A nanobody against the twitching motility protein PilT

An exposed phenylalanine is the most distinctive feature of this site. It lies on a helix of the bacterial twitching motility protein PilT, with a tyrosine just before it and an alanine and an aspartate just after. A greasy ring thus sits beside a negative charge, and a binder has to satisfy both. The binder here is a nanobody, a single antibody domain that makes contact through three loops, CDR1, CDR2 and CDR3. Every structure and every binding effect described below is computed from models; none has been measured.

Target sequence: MNIIDSSGWLEYFADGPHAPFFADAITKSNPDDIIVPTIIIYEVFKKILDEKNEDIALQVIAQLKRFHVVPFDEDIALAAAKISESYKIPMADSIIYATAKKYDAWIWTKDDDFKNLPKVKYCDTK
Starting nanobody: QVQLQQSGGGLVQAGGSLRLSCAASGRTSSIIRIGWFRQAPGKEREFVGGINFIYGTITYADSVRGRFTISRDDAKATVYLQMNSLKPEDTAVYYCATWTGKGFYSLVSSYGIWGQGTQVTVSS

Structure prediction before any mutation:
Amino acid sequence: MNIIDSSGWLEYFADGPHAPFFADAITKSNPDDIIVPTIIIYEVFKKILDEKNEDIALQVIAQLKRFHVVPFDEDIALAAAKISESYKIPMADSIIYATAKKYDAWIWTKDDDFKNLPKVKYCDTK
Amino acid sequence: QVQLQQSGGGLVQAGGSLRLSCAASGRTSSIIRIGWFRQAPGKEREFVGGINFIYGTITYADSVRGRFTISRDDAKATVYLQMNSLKPEDTAVYYCATWTGKGFYSLVSSYGIWGQGTQVTVSS
Repeated sequence: MNIIDSSGWLEYFADGPHAPFFADAITKSNPDDIIVPTIIIYEVFKKILDEKNEDIALQVIAQLKRFHVVPFDEDIALAAAKISESYKIPMADSIIYATAKKYDAWIWTKDDDFKNLPKVKYCDTK
Repeated sequence: QVQLQQSGGGLVQAGGSLRLSCAASGRTSSIIRIGWFRQAPGKEREFVGGINFIYGTITYADSVRGRFTISRDDAKATVYLQMNSLKPEDTAVYYCATWTGKGFYSLVSSYGIWGQGTQVTVSS
């Protein structure tokens, strides 16, 4: 199972220089094996809403909803709080990591906050 | 649903230019990407270039970079492929296609709705 973080989704939809790295995870997976935490829906929607407009943002969210969307529930919230305190990572990243642990999923990212954690496929952009 | 109507093409001497058009109709607001592909006789369909409507990103295959230019006219819902400095190896049937929402942008399998194809022949 795979989680693409917000930076990865934005790279993939923008056809950025690192899009092949994230496309590899998406194309090799069944749709149900791509886990989309709702915090990532928030981050992707907000970013595209800020940079473009709501119509474009909603089109991208419709593509994300073809995968396995996972809500931020109490179980994940409690796990994420412990992870944030243990690993000293931001709230959103701790929610993503807690969701990854629940589904035994790999995280695909170019975010430095994840790069030294277990089960992370890190894309070095430097 | 979306339909793609292609136009342009034809016979041109090496070093010449052509412009292909890909006009979309129907639910065009749902289109995230349009890709250009080509198929030479006896070969598999290959990526030429494409445009992403989210950020306006344009990508090219290495074999055409610097010679081909993709542009769009949003009022006409049309994407163009300007082909300059044409070579005999550019001879192929050219297709435009819409991305399905999944897969890498240069893969034939990532595209679901295809235009009818336009022959381009480059003579020496």

Numbering runs sequentially along each chain. The phenylalanine is Phe13 of the target, flanked by Tyr12, Ala14 and Asp15. In the starting model, the binder's Ile54 (CDR2) and Trp99 (CDR3) pack against Phe13, Asn52 (CDR2) hydrogen-bonds to its backbone, and Arg33 (CDR1) forms a salt bridge with Asp15. A second target helix contributes Ile56, Gln59, Val60, Gln63 and Arg66. Each step below is compared with the parent, the best design so far.

The binder bearing Ile32→Val (CDR1) and Tyr55→Thr (CDR2) is predicted to stick to the target far worse than the parent, which is kept. Ile32 packs on the target's Gln59 and Gln63; Tyr55 packs on Ala14 and Lys52 and hydrogen-bonds to Glu51. With both replaced by smaller side chains, the model finds no dependable placement. The contacts alone do not explain so large a loss, nor which substitution matters more.

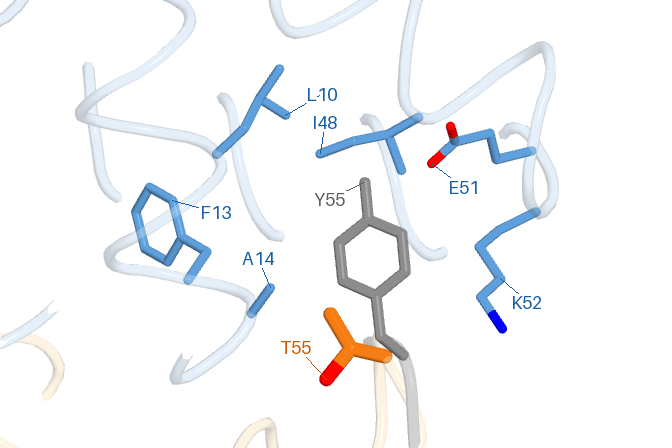
Tyr55→Thr, laid onto the earlier design's pose, near the target's Ala14, Lys52 and Glu51, with the old side chain gray, the new one orange and the target's residues blue. In every panel, a dashed line is a polar contact in that particular model; a bond that most other predictions lack is treated as absent in the text.

It is through Arg33→Pro and Tyr55→Trp that the binder is modified next, and its predicted affinity for the target falls steeply; the parent stays. Arg33 loses its salt bridge with Asp15 and its hydrogen bond to the backbone of Tyr12, while Tyr55 gives way to a larger aromatic. Again no trustworthy pose emerges. Proline's rigid ring may disturb CDR1, though the pair cannot be separated.

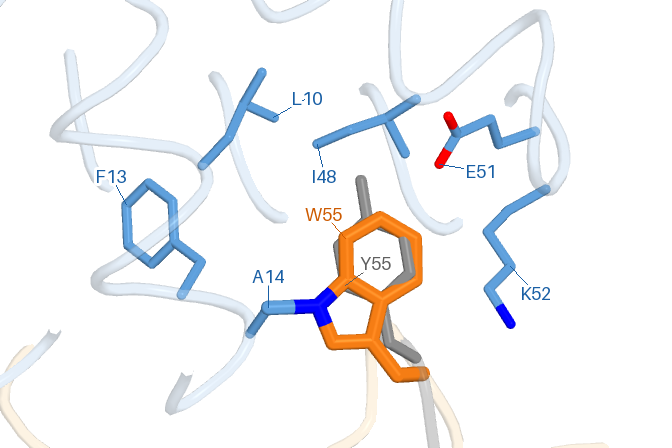
Tyr55→Trp beside the target's Ala14, Lys52 and Glu51.

Applied to this binder, Lys102→Pro and Phe104→Arg, both in CDR3, are together predicted to be beneficial for binding the target, and the pair becomes the new parent. Lys102 packed on the target's Ile26 and hydrogen-bonded to the backbone of the target's Ser29; Pro102 packs on Phe67 instead, and its backbone bonds to Tyr12. Arg104 still packs on Pro20 and Ala23 but leaves Ala19. Nearby, Trp99 now also packs on Gln63, and the backbone of Gly101 bonds to Arg66. These new contacts may account for the gain, without showing which substitution earns it.

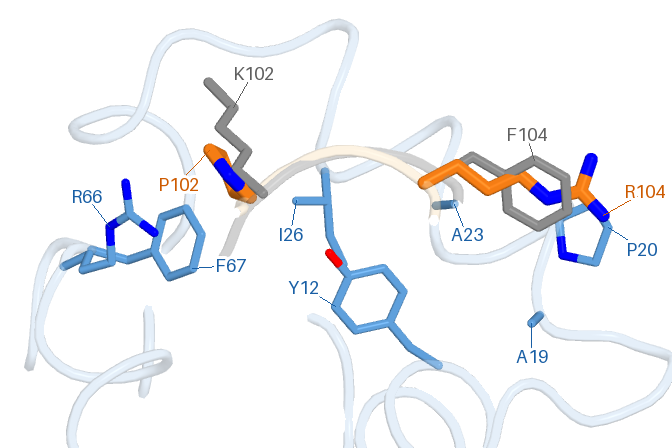
Lys102→Pro and Phe104→Arg near the target's Tyr12, Pro20, Ala23 and Phe67.

Introduced into the parent, Arg33→Ala and Pro102→Phe are predicted to produce a large loss in binding to the target, so neither is kept. Alanine removes the charge that faced Asp15, and phenylalanine puts a broad ring where compact Pro102 met Tyr12 and Phe67. The modelled complex loses its definition. Crowding by the ring is one possible reason, but the two changes arrive together.

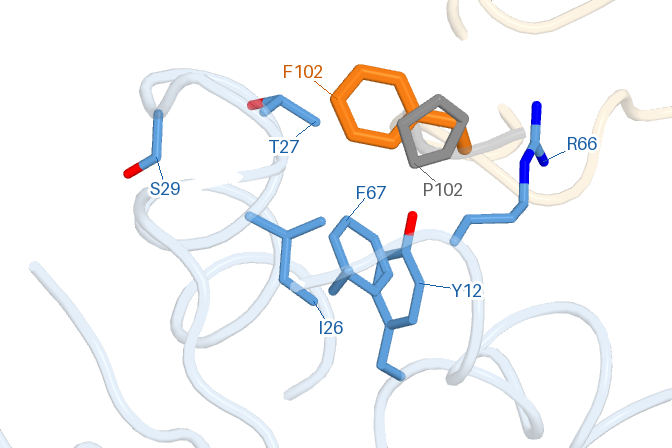
Pro102→Phe near the target's Tyr12, Ile26 and Phe67.

Swap in Ile54→Gln (CDR2) and Gly101→Trp (CDR3), and the binder ends up, by prediction, a far weaker one; the parent stands. Ile54 packs on Phe13 and Ile56, while Gly101 has no side chain and bonds to Arg66 through its backbone. Neither replacement can be placed with confidence. Glutamine's polar end probably suits the greasy patch poorly, although the bulky tryptophan may be just as much to blame.

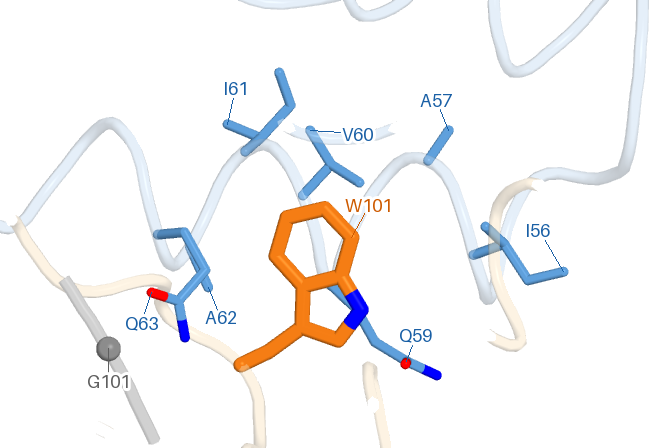
Gly101→Trp, laid onto the earlier design's pose, near the target's Gln59, Val60 and Gln63.

The binder bearing Ser30→Gln (CDR1) and Gly101→Tyr is predicted to stick to the target far worse than the parent, which is retained. Ser30 makes only a glancing contact with Gln59, whereas Gly101 holds its backbone bond to Arg66. The model cannot settle on a pose. A large ring at position 101 may leave too little room for that close approach, but the step does not isolate it.

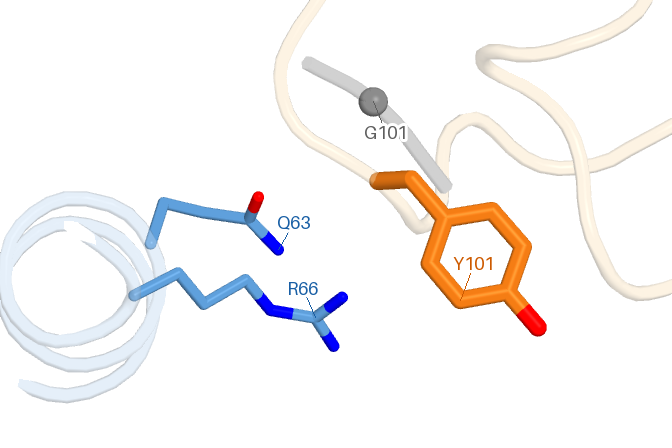
Gly101→Tyr near the target's Gln63 and Arg66.

It is through Ser29→Tyr (CDR1), Ile54→Val and Thr57→Ile (both CDR2) that the binder is modified next, and its predicted affinity for the target drops sharply; the parent is unchanged. Ser29 has no lasting contact here. Ile54 packs on Phe13 and Ile56, and Thr57 packs on Asp15 and hydrogen-bonds to the backbone of Ala14. Valine is shorter than isoleucine, and isoleucine at 57 lacks threonine's hydroxyl. With no reliable pose and three changes at once, the cause stays open.

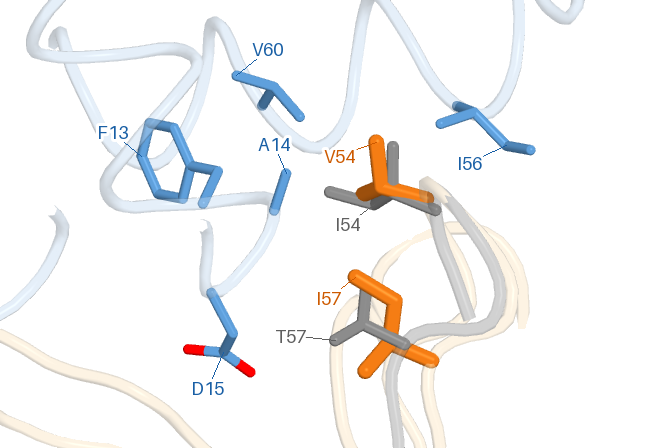
Ile54→Val and Thr57→Ile near the target's Phe13, Ala14, Asp15 and Ile56.

Applied to this binder, Ser29→Gly, Arg33→Ala (both CDR1) and Tyr105→Gln (CDR3) are together predicted to be strongly beneficial for binding the target, and all three are carried forward. Gly29 merely grazes Asn53, Asp55 and Ile56, and Ala33 touches nothing steadily, so the salt bridge to Asp15 is gone. Gln105 still packs on Asp15 and adds a side-chain hydrogen bond to the backbone of Phe13. Arg104 now pairs with Asp24, while Asn52, Ile54 and Thr57 each give up a hydrogen bond. The new polar and charged contacts may outweigh those losses. Arg33→Ala, present in an earlier failure, is evidently tolerable in this company.

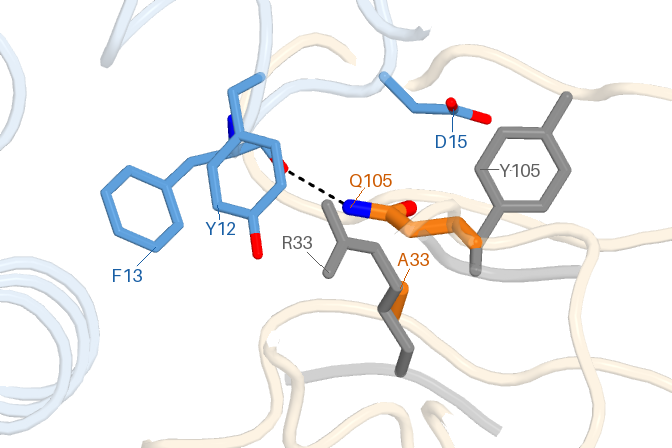
Arg33→Ala and Tyr105→Gln near the target's Tyr12, Phe13 and Asp15.

Introduced into the parent, Ile32→Met and Thr100→Pro (CDR3) are predicted to produce a large loss in binding to the target, and the parent remains. Ile32 packs on Gln59 and Val60; Thr100 bonds through its backbone to Gln63 and Arg66. Neither contact can be traced in a credible pose afterward. Proline's rigidity may spoil the backbone bonding at position 100, though methionine's part is unknown.

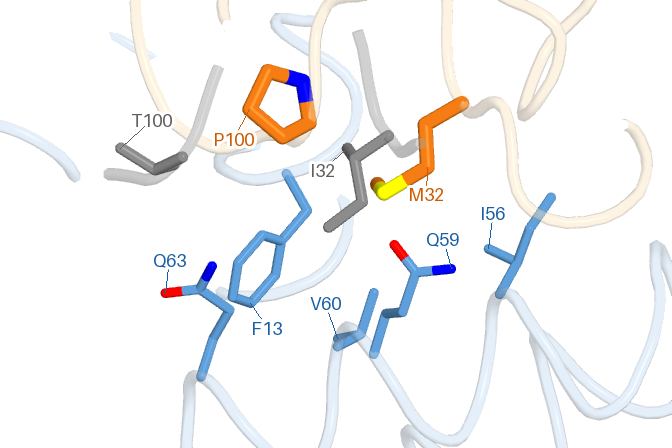
Ile32→Met and Thr100→Pro near the target's Gln59, Val60 and Gln63.

Swap in Gly101→Asn, Pro102→Tyr and Arg104→Val, all in CDR3, and the binder ends up, by prediction, a far weaker one, so the parent is kept. Asn101 packs on Gln63 and Tyr102 on Thr27, but the backbone bonds of residues 100 and 101 to the target disappear, and Ile32 leaves Gln59. Val104 only brushes Ala23. Having no charge, it cannot replace Arg104's salt bridge with Asp24, which probably contributes to the loss.

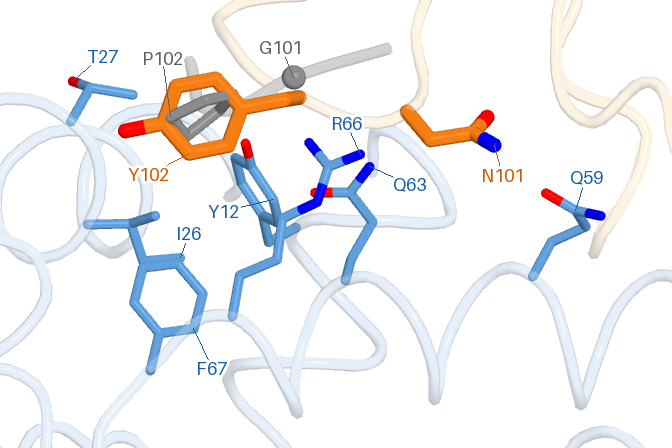
Gly101→Asn and Pro102→Tyr near the target's Thr27, Gln63 and Arg66.

The binder bearing Ser30→Gln, Phe53→Tyr (CDR2) and Pro102→His is predicted to stick to the target worse than the parent, which stays. Gln30 packs on Gln59 just as Ser30 did. Tyr53 loses a backbone bond to Lys52, and His102 packs on Thr27. Thr100 and Gly101 both lose their backbone bonds to Arg66, although Gly101 gains one to Tyr12. The weakened hold on Arg66 may explain the decline; no single substitution can be blamed.

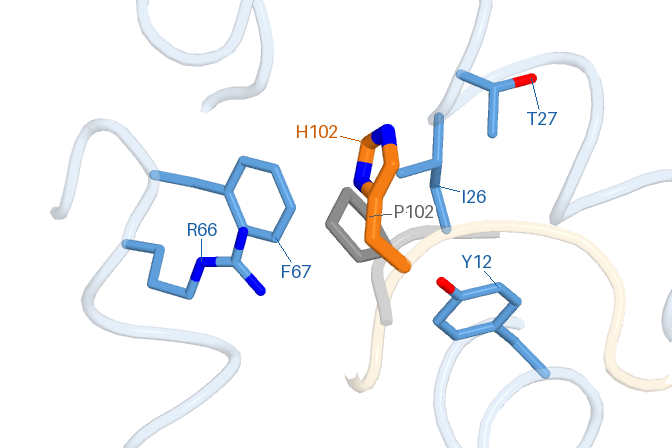
Pro102→His near the target's Tyr12, Thr27 and Arg66.

It is through Tyr55→Gly and Leu107→Ser (CDR3) that the binder is modified next, and its predicted affinity for the target rises; both are carried forward. Tyr55 packed on Ala14 and Glu51 and hydrogen-bonded to Glu51, while Gly55 just skims Ala14. Residue 107 has no steady contact with the target before or after. Trp99 again packs on Gln63, but the contacts do not really explain a gain that comes with so much surface given up.

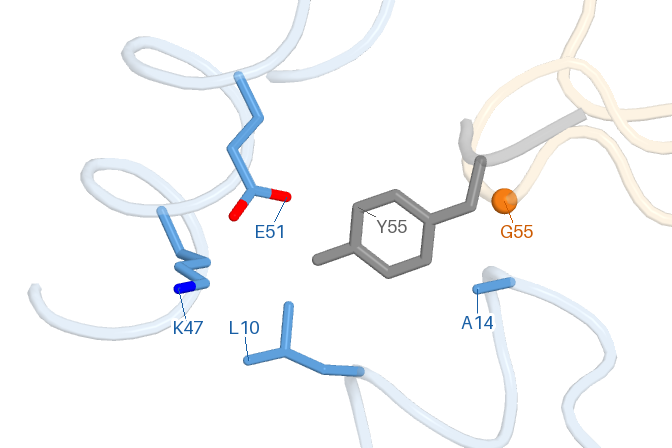
Tyr55→Gly near the target's Ala14 and Glu51.

Applied to this binder, Gly29→Arg, Phe53→Gln and Thr59→Ser (CDR2) are together predicted to be neutral for binding the target, and the parent is kept. Arg29 forms a salt bridge with Asp55. Gln53 packs on Ile56 and bonds through its backbone to Lys52, and Thr57 regains its bond to the backbone of Ala14. Ser59 grazes Asp15, as Thr59 did. Ser30, however, no longer packs on Gln59, and gains and losses may roughly cancel.

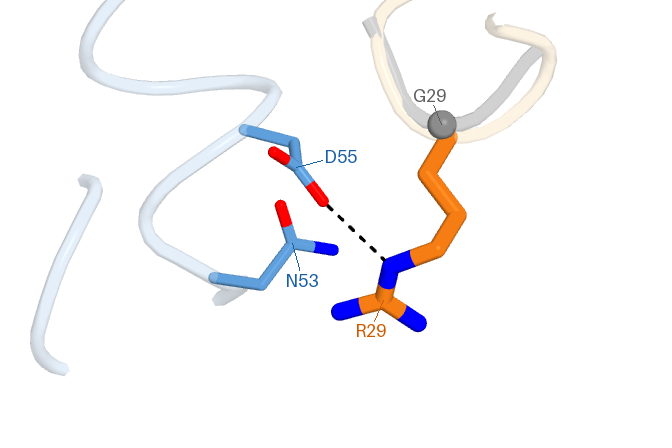
Gly29→Arg near the target's Asn53 and Asp55.

Introduced into the parent, Pro102→Val and Gly103→Arg (CDR3) are predicted to produce a large loss in binding to the target, and neither is kept. Pro102 lightly touches a cluster that includes Tyr12 and Phe67, and the backbone of Gly103 bonds to Tyr12. No convincing pose survives. Arginine's long side chain may not fit where glycine had none, but valine's share cannot be separated.

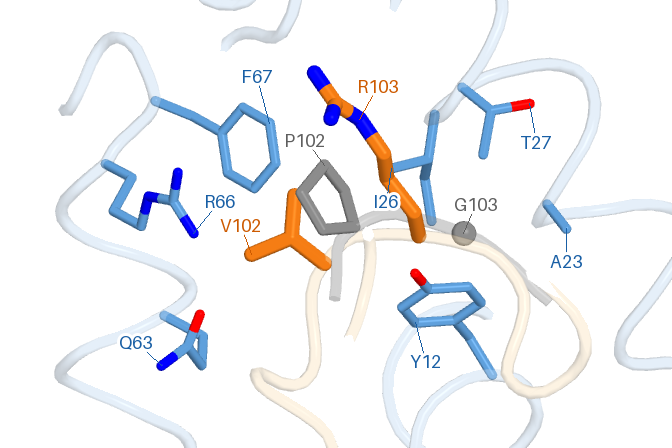
Pro102→Val and Gly103→Arg near the target's Tyr12, Ile26 and Phe67.

Swap in Ile54→Asp and Thr57→Val, and the binder ends up, by prediction, a far weaker one; the parent stands. Ile54 packs on Phe13, Ala14 and Ile56, while Thr57 touches Ala14 and Asp15 only lightly. The pose is lost. A negative charge set against that greasy patch is a likely reason, although Thr57→Val may add to the damage.

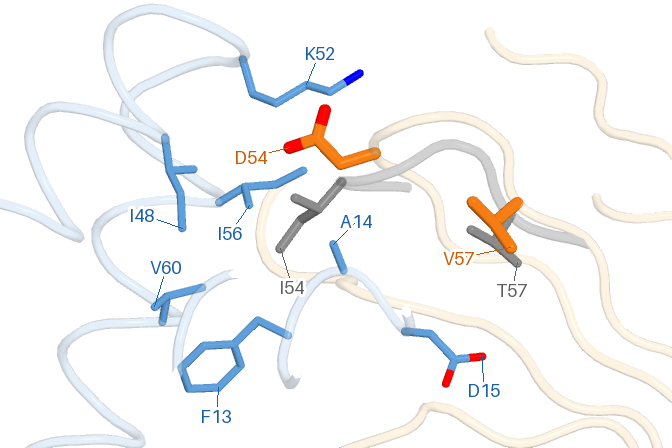
Ile54→Asp and Thr57→Val, laid onto the earlier design's pose, near the target's Phe13, Ala14 and Ile56.

The best design overall is therefore the one that took on Tyr55→Gly and Leu107→Ser, and it is predicted to bind far better than the starting nanobody. It differs from the start by Ser29→Gly, Arg33→Ala, Tyr55→Gly, Lys102→Pro, Phe104→Arg, Tyr105→Gln and Leu107→Ser.

Final nanobody: QVQLQQSGGGLVQAGGSLRLSCAASGRTGSIIAIGWFRQAPGKEREFVGGINFIGGTITYADSVRGRFTISRDDAKATVYLQMNSLKPEDTAVYYCATWTGPGRQSSVSSYGIWGQGTQVTVSS

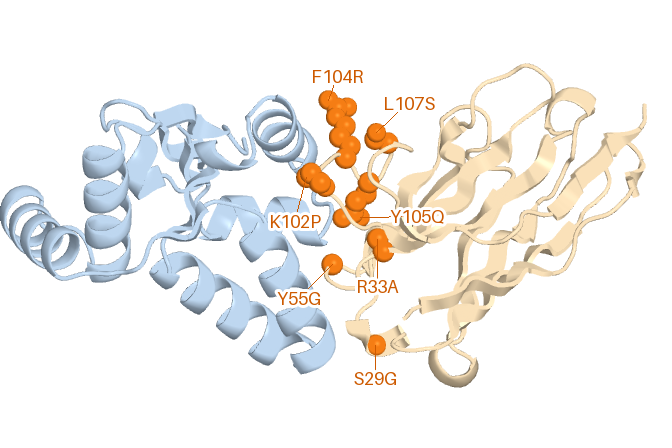
The whole final complex, with the target pale blue, the binder pale orange and the side chains that differ from the start shown as orange spheres.

What the predictions favor is a greasy core edged with polar and charged contacts. At position 54, isoleucine packs on the target's Phe13, Ala14 and Ile56; glutamine, valine and aspartate all accompany large losses, always alongside other changes. Trp99 supplies an aromatic face to Tyr12 and Phe13, and Asn52 bonds to the backbone of Phe13, but neither was varied. Ile32 is best left alone, since valine and methionine both appear in failures. In CDR3, the backbones of Thr100, Gly101 and Gly103 hold Gln63, Arg66 and Tyr12. Glycine looks preferable at 101, where tryptophan, tyrosine and asparagine all coincide with large losses, and probably at 103. Proline is the best residue seen at 102; phenylalanine, tyrosine, histidine and valine all accompany declines. Position 104 favors a positive charge to meet Asp24, and position 105 a polar side chain, such as glutamine, that reaches the backbone of Phe13 beside Asp15. Positions 33 and 55 show that a side chain with many contacts is not always worth keeping: alanine and glycine there belong to the best design, though each arrived with partners. The things to avoid are polar or charged groups against the Phe13 patch, bulk at the CDR3 glycines, and proline at 100.